# Editing a minibinder against a DUF4160 domain-containing protein

Let us begin with a leucine. It sat on a helix of our target, a DUF4160 domain-containing protein, where side chains from two helices of a 64-residue minibinder converged on it. Every structure and every change in binding we will discuss was computed rather than measured.

Here is the target: MKVLEDLKKNLFVYIYTNDHIPCHVHVFKGRKNDTNQKEVKINIGSEEERPSVVVANPNMKNKDIIDALKLVAANQEMLLRKWQEIHGIQELGD

And here is the starting binder: SSKLEKFRKVFFKYLPKEEAELFVDMLKEVGLTPGNYKFAFNAIVQQNPDKKEEIKKEFKKILS

Modelled complex:
């Protein structure tokens, strides 16, 4: 499910229903496809933890990975709420 | 921070100026986390594959 985009930088942020903790997003440069995906997986973090890179595909440029990190960091609270909504986690206390 | 300045020196030593600035900016804006250090380390080694051990020692010194 696409949860955030930055069209100016051509970045698209996804949360998948089958993903597991730690809370993370998949960020694509360009449209998501099946053959040559420029993808980076980023842990969203929490109120007490900054976002961090988990792994990036080799064909994703460092500039685009850094832009993806900044995008996630700027939207951390919203992305955590979207993670909880998508995975059906209790909203009480979160 | 003191660690950020030490990392800045390492980035400018091993990366082109423009790319080094991007990594400094990343650590400053996003944070100095293990995942982000590993990302930066791998990027530097990719451009300096024959200096992997030297770069590793410099990172460990900053993080110790």
């Amino acid at each position: 499910m696409k949860v955030l985009e930055d069209l100016k930088k051509n970045l698209f942020v996804y949360i998948y229903t089958n993903d597991h903790i730690p809370c993370h997003v998949h960020v694509f440069k360009g449209r998501k496809n099946d053959t040559n995906q420029k993808e980076v997986k980023i842990n969203i973090g929490s109120e007490e933890e900054r976002p961090s890179v988990v792994v990036a595909n080799p064909n994703m440029k460092n500039k685009d990975i850094i832009d993806a990190l900044k995008l996630v960091a700027a939207n951390q609270e919203m992305l955590l709420r979207k993670w909880q909504e998508i995975h059906g986690i209790q909203e009480l206390g979160d | 921070s003191s660690k950020l300045e030490k990392f800045r020196k390492v980035f400018f030593k091993y990366l082109p100026k423009e790319e080094a600035e991007l990594f400094v900016d990343m650590l400053k804006e996003v944070g100095l986390t293990p995942g982000n250090y590993k990302f930066a380390f791998n990027a530097i080694v990719q451009q300096n594959p024959d200096k992997k051990e030297e770069i590793k020692k410099e990172f460990k010194k900053i993080l110790s």

That leucine was the target's Leu69, on a helical face running from Asn62 to Ala73. Beside it lay a loop, Glu49 to Pro51, and a strand holding Ser52 and Val53. Each mutant was made from, and compared with, the best design so far, which we will call the parent.

## Phe39Val

Introducing Phe39Val into the binder decreased its predicted affinity. From helix 3, the phenylalanine had reached the target's Val53, Asn62, Ile65, Ile66 and Leu69, whereas valine reached only Val53 and Ile65. Elsewhere, the binder gained a hydrogen bond to target Ser52 and lost one to Asn62. The smaller side chain probably left this largely hydrophobic patch underfilled, and Phe39 stayed.

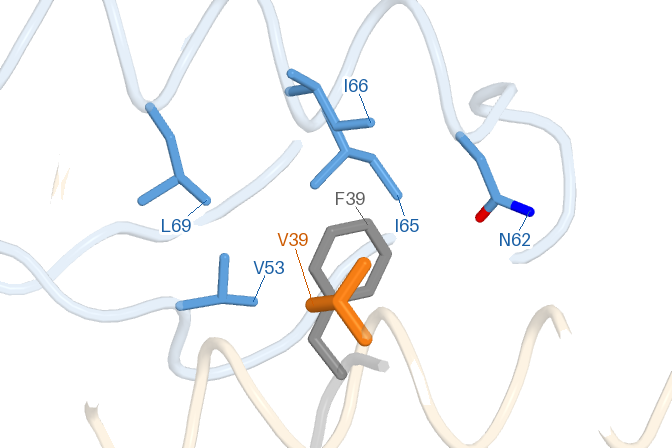
Phe39Val, with the old side chain gray, the new one orange, and target Val53, Asn62, Ile65, Ile66 and Leu69 blue. Throughout, dashed lines are the polar contacts of just the one model drawn; the text counts only contacts that most of the models share.

## Ala43Gly

The binder with Ala43Gly fell far short of the parent in modelled binding. Both residues merely grazed target Asn62, so the contacts did not explain the drop. Glycine's flexibility may have destabilized helix 3. Alanine was retained.

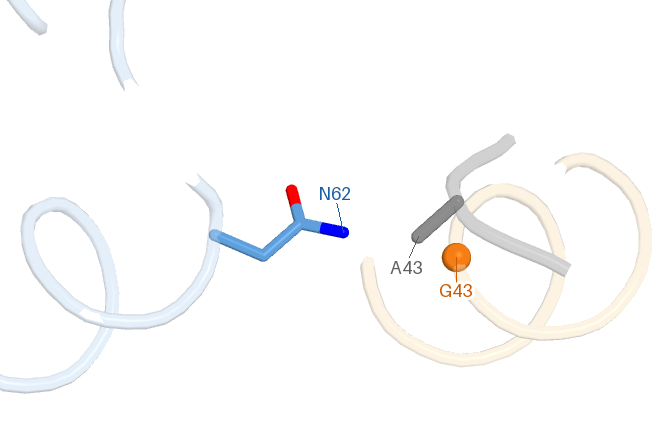
Ala43Gly beside target Asn62.

## Leu22Asp

The Leu22Asp mutant was classed by prediction as affinity-enhancing, and it became the parent. Leucine, on helix 2, had rested against target Lys63. Aspartate only brushed Lys63 and Ile66, while the backbone of binder Gly35 gained a hydrogen bond to target Ser52. A negative charge near a lysine plausibly suited this spot, although no salt bridge appeared in this mutant.

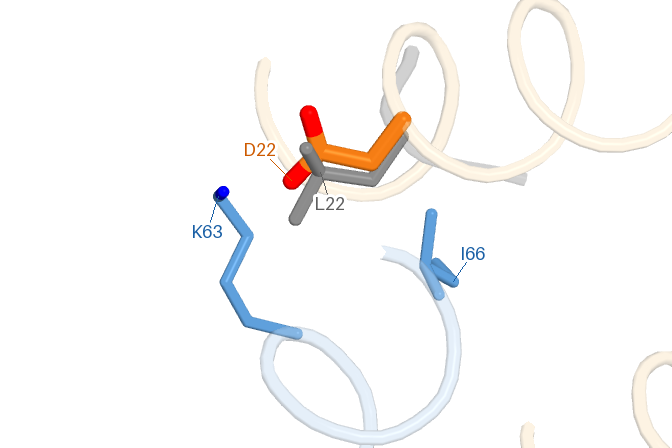
Leu22Asp with target Lys63 and Ile66.

## Lys52Glu

As a result of Lys52Glu, predicted affinity was neither appreciably gained nor lost. This binder position lay on helix 4, and neither residue held a lasting contact with the target, which probably explains why reversing the charge mattered so little. The edit was not kept.

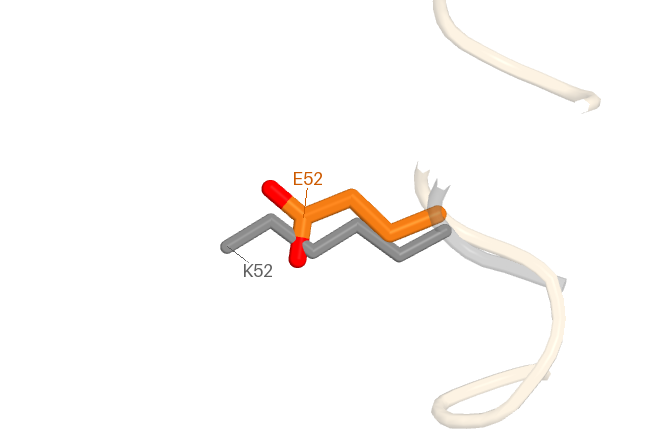
Lys52Glu, with no target residue near enough to draw.

## Glu29Val

Introducing Glu29Val left the computed affinity about the same. Glutamate, on helix 2, had leaned on target Lys70 and made a backbone hydrogen bond to Arg50, while valine only skimmed Arg50. Those glutamate contacts therefore seemed dispensable, but the parent stood.

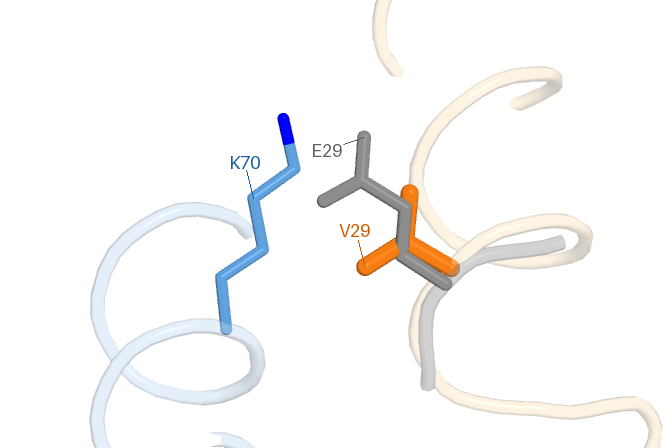
Glu29Val near target Lys70.

## Glu29Leu

With Glu29Leu, the binder was predicted to underperform the parent. Leucine packed against target Lys70 and Ala73 and, like valine, lacked the bond to Arg50. So what differed? Here the neighbouring binder Val30 also lost its backbone bond to target Arg50 and its packing on Pro51 and Lys70. That disturbance may have outweighed new contacts with target Ser52 and Asn62. Glu29 remained.

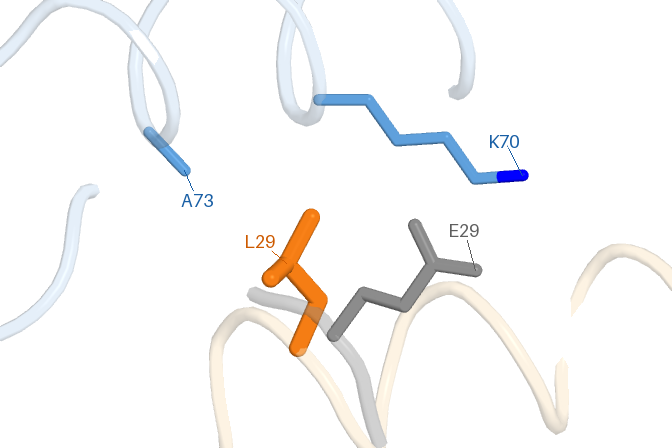
Glu29Leu with target Lys70 and Ala73.

## Asn36Asp

The prediction for Asn36Asp was strongly affinity-reducing. Asparagine, on helix 3, had hydrogen-bonded to the target backbone at Pro51 and Val53. Aspartate kept the Val53 bond and packed on Ser52 and Leu69, but lost the Pro51 bond, and binder Thr33 and Gly35 lost their bonds to target Ser52. An amide can donate a hydrogen bond to a backbone carbonyl and a carboxylate cannot, which was the likely trouble. Asn36 stayed.

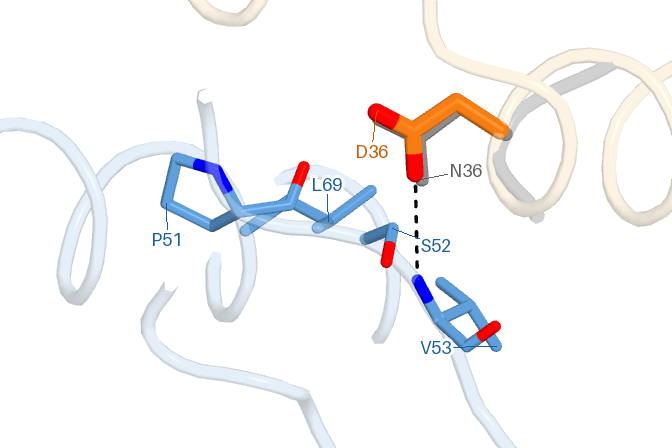
Asn36Asp among target Pro51, Ser52, Val53 and Leu69.

## Val30Leu

As a result of Val30Leu, a great deal of predicted affinity was lost. Valine, on helix 2, had nestled among target Pro51, Leu69, Lys70 and Ala73, with a backbone hydrogen bond to Arg50. Leucine retained only Leu69, and binder Thr33 and Gly35 lost contacts along the target's loop and strand. Apparently this niche could not take a longer side chain. The edit was dropped.

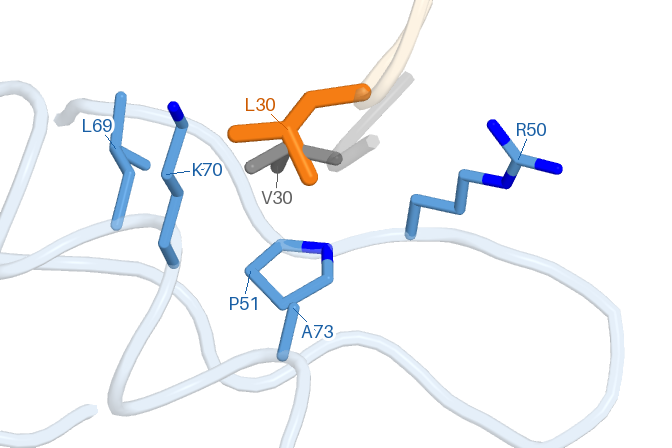
Val30Leu with target Arg50, Pro51, Leu69, Lys70 and Ala73.

## Ala43Phe

Introducing Ala43Phe sharply decreased the modelled affinity. The ring packed on target Asn62, which alanine had scarcely reached, but binder Glu29, Val30 and Thr33 all lost contacts with target Arg50. The added bulk may have shifted the whole binder. With glycine also faring badly, the position seemed to suit a small, helix-favoring residue, and Ala43 was kept.

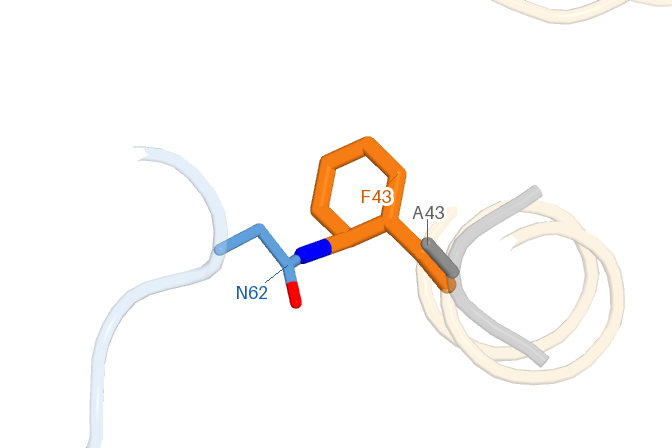
Ala43Phe beside target Asn62.

## Thr33Met

The binder with Thr33Met was predicted to outbind the parent. Threonine, in the loop between helices 2 and 3, had touched target Arg50 and hydrogen-bonded to Ser52. Methionine gave up that bond but lay across Glu49, Arg50 and Ser52. Binder Asn36 also gained packing on Ser52, while Gly35 lost its bond there. Broader coverage by a long, flexible side chain probably repaid the lost hydrogen bonds. The new parent carried both Leu22Asp and Thr33Met.

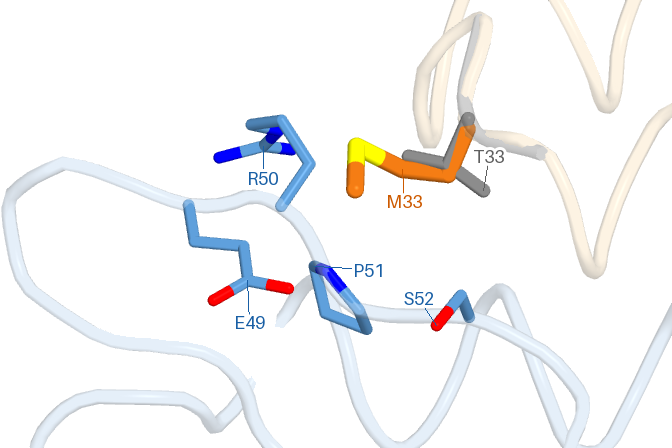
Thr33Met with target Glu49, Arg50, Pro51 and Ser52.

## Gln46Lys

The Gln46Lys mutant was computed to be roughly affinity-neutral. Glutamine, on helix 3, had just grazed target Asn62, and lysine grazed Pro58 instead. Trading one marginal contact for another seemed to matter little, and the parent was unchanged.

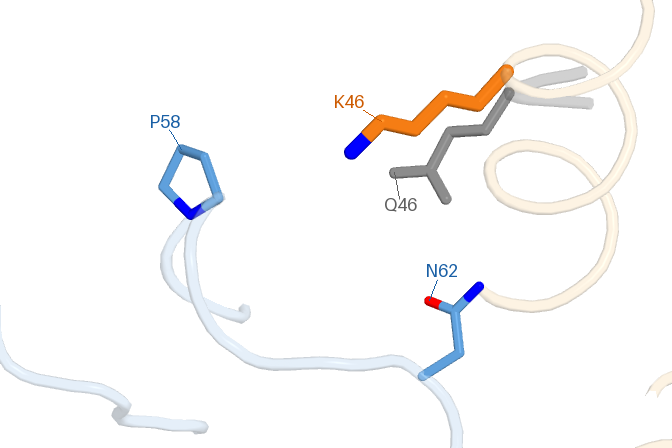
Gln46Lys with target Pro58 and Asn62.

## Phe39Lys

With Phe39Lys, much of the expected affinity was lost. The ring's broad packing gave way to faint contact with target Asn62 and Ile65. As with valine, the patch lost its cover, and burying a charge there would presumably have been costly too. Phe39 was again retained.

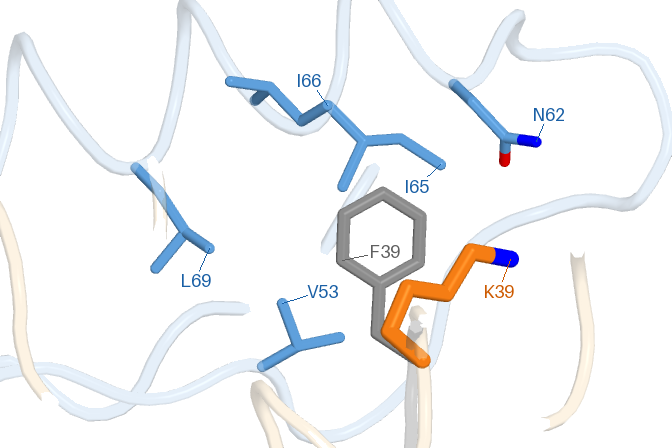
Phe39Lys with target Val53, Asn62, Ile65, Ile66 and Leu69.

## Asp25Tyr

Introducing Asp25Tyr lowered the predicted affinity. This helix 2 aspartate had formed a salt bridge with target Lys70 in the starting design, although the two hardly met in the parent. Tyrosine packed on Lys70, and binder Glu29 stopped doing so. Removing a negative charge near the lysine may have cost more than the ring supplied. Asp25 stayed.

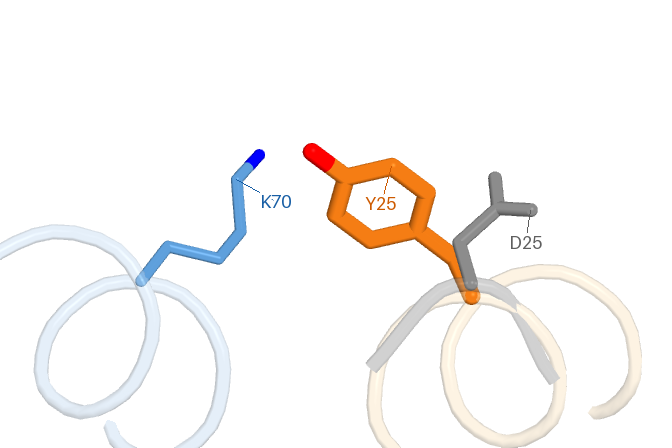
Asp25Tyr beside target Lys70.

## Gln46Met

The binder with Gln46Met roughly matched the parent in computed binding. Glutamine's light touch on target Asn62 disappeared, and methionine found no stable partner. There was apparently little to lose here, and the edit was not carried forward.

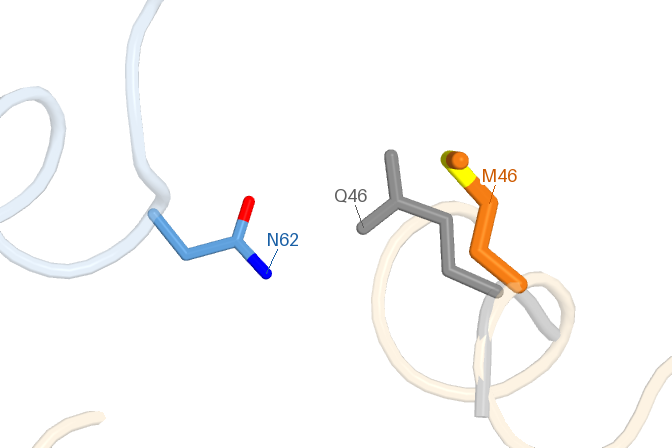
Gln46Met with target Asn62.

## Met26Ile

Met26Ile was classed as affinity-reducing in the prediction. Both residues packed from helix 2 onto target Ile66 and Leu69. Isoleucine added Lys70, and binder Asp22 gained a salt bridge to target Lys63 and packing on Ile66. However, binder Phe23 lost contact with target Asn62, and binder Glu29 with Lys70. The branched side chain may have unsettled its neighbours, though such mixed changes gave no clear answer. Met26 remained.

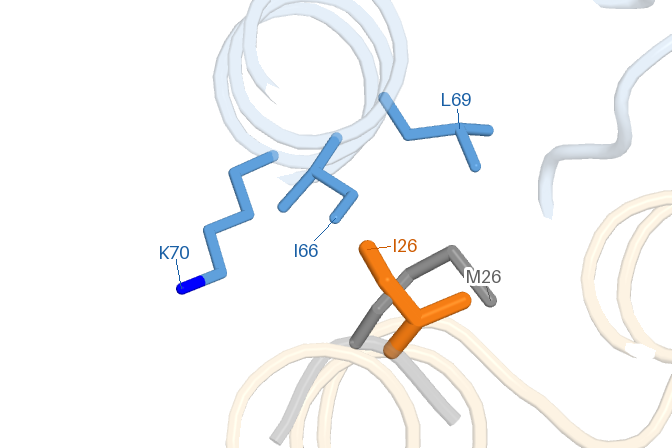
Met26Ile with target Ile66, Leu69 and Lys70.

## Gln46Glu

As a result of Gln46Glu, essentially no modelled affinity was gained or lost. Glutamate brushed target Asn62 just as glutamine had. Like lysine and methionine before it, it suggested a tolerant position at the rim, and Gln46 stayed.

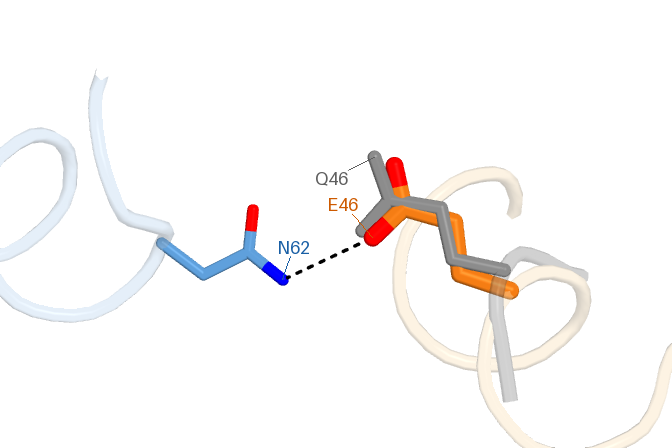
Gln46Glu near target Asn62.

## What this target wanted from a binder

The best design overall carried Leu22Asp and Thr33Met. Its predicted binding was far better than that of the starting design, and its interface was modelled with confidence.

Here is its sequence: SSKLEKFRKVFFKYLPKEEAEDFVDMLKEVGLMPGNYKFAFNAIVQQNPDKKEEIKKEFKKILS

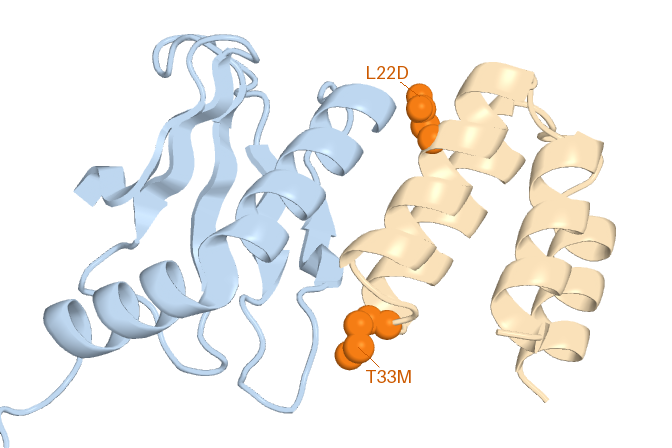
The final complex, with the target pale blue, the binder pale orange, and the side chains from Leu22Asp and Thr33Met as orange spheres.

So what should we take away? The predictions favored a closely fitted hydrophobic core around target Ile66 and Leu69. On the binder, that meant an aromatic ring at 39, a compact valine at 30 and a flexible methionine at 26, alongside Phe23, which was never edited. They also favored an amide at 36 to bond with the target's backbone, and a small alanine at 43.

Around that core, they favored methionine at binder position 33, lying along the target's loop, and aspartates at 22 and 25, near its lysines. Binder positions 46 and 52 were indifferent to the edits tried, and 29 accepted valine but not leucine.

The changes to avoid, by these predictions, were a smaller or charged side chain at binder position 39, extra length at 30, a carboxylate at 36, isoleucine at 26, tyrosine at 25, and either glycine or a large ring at 43.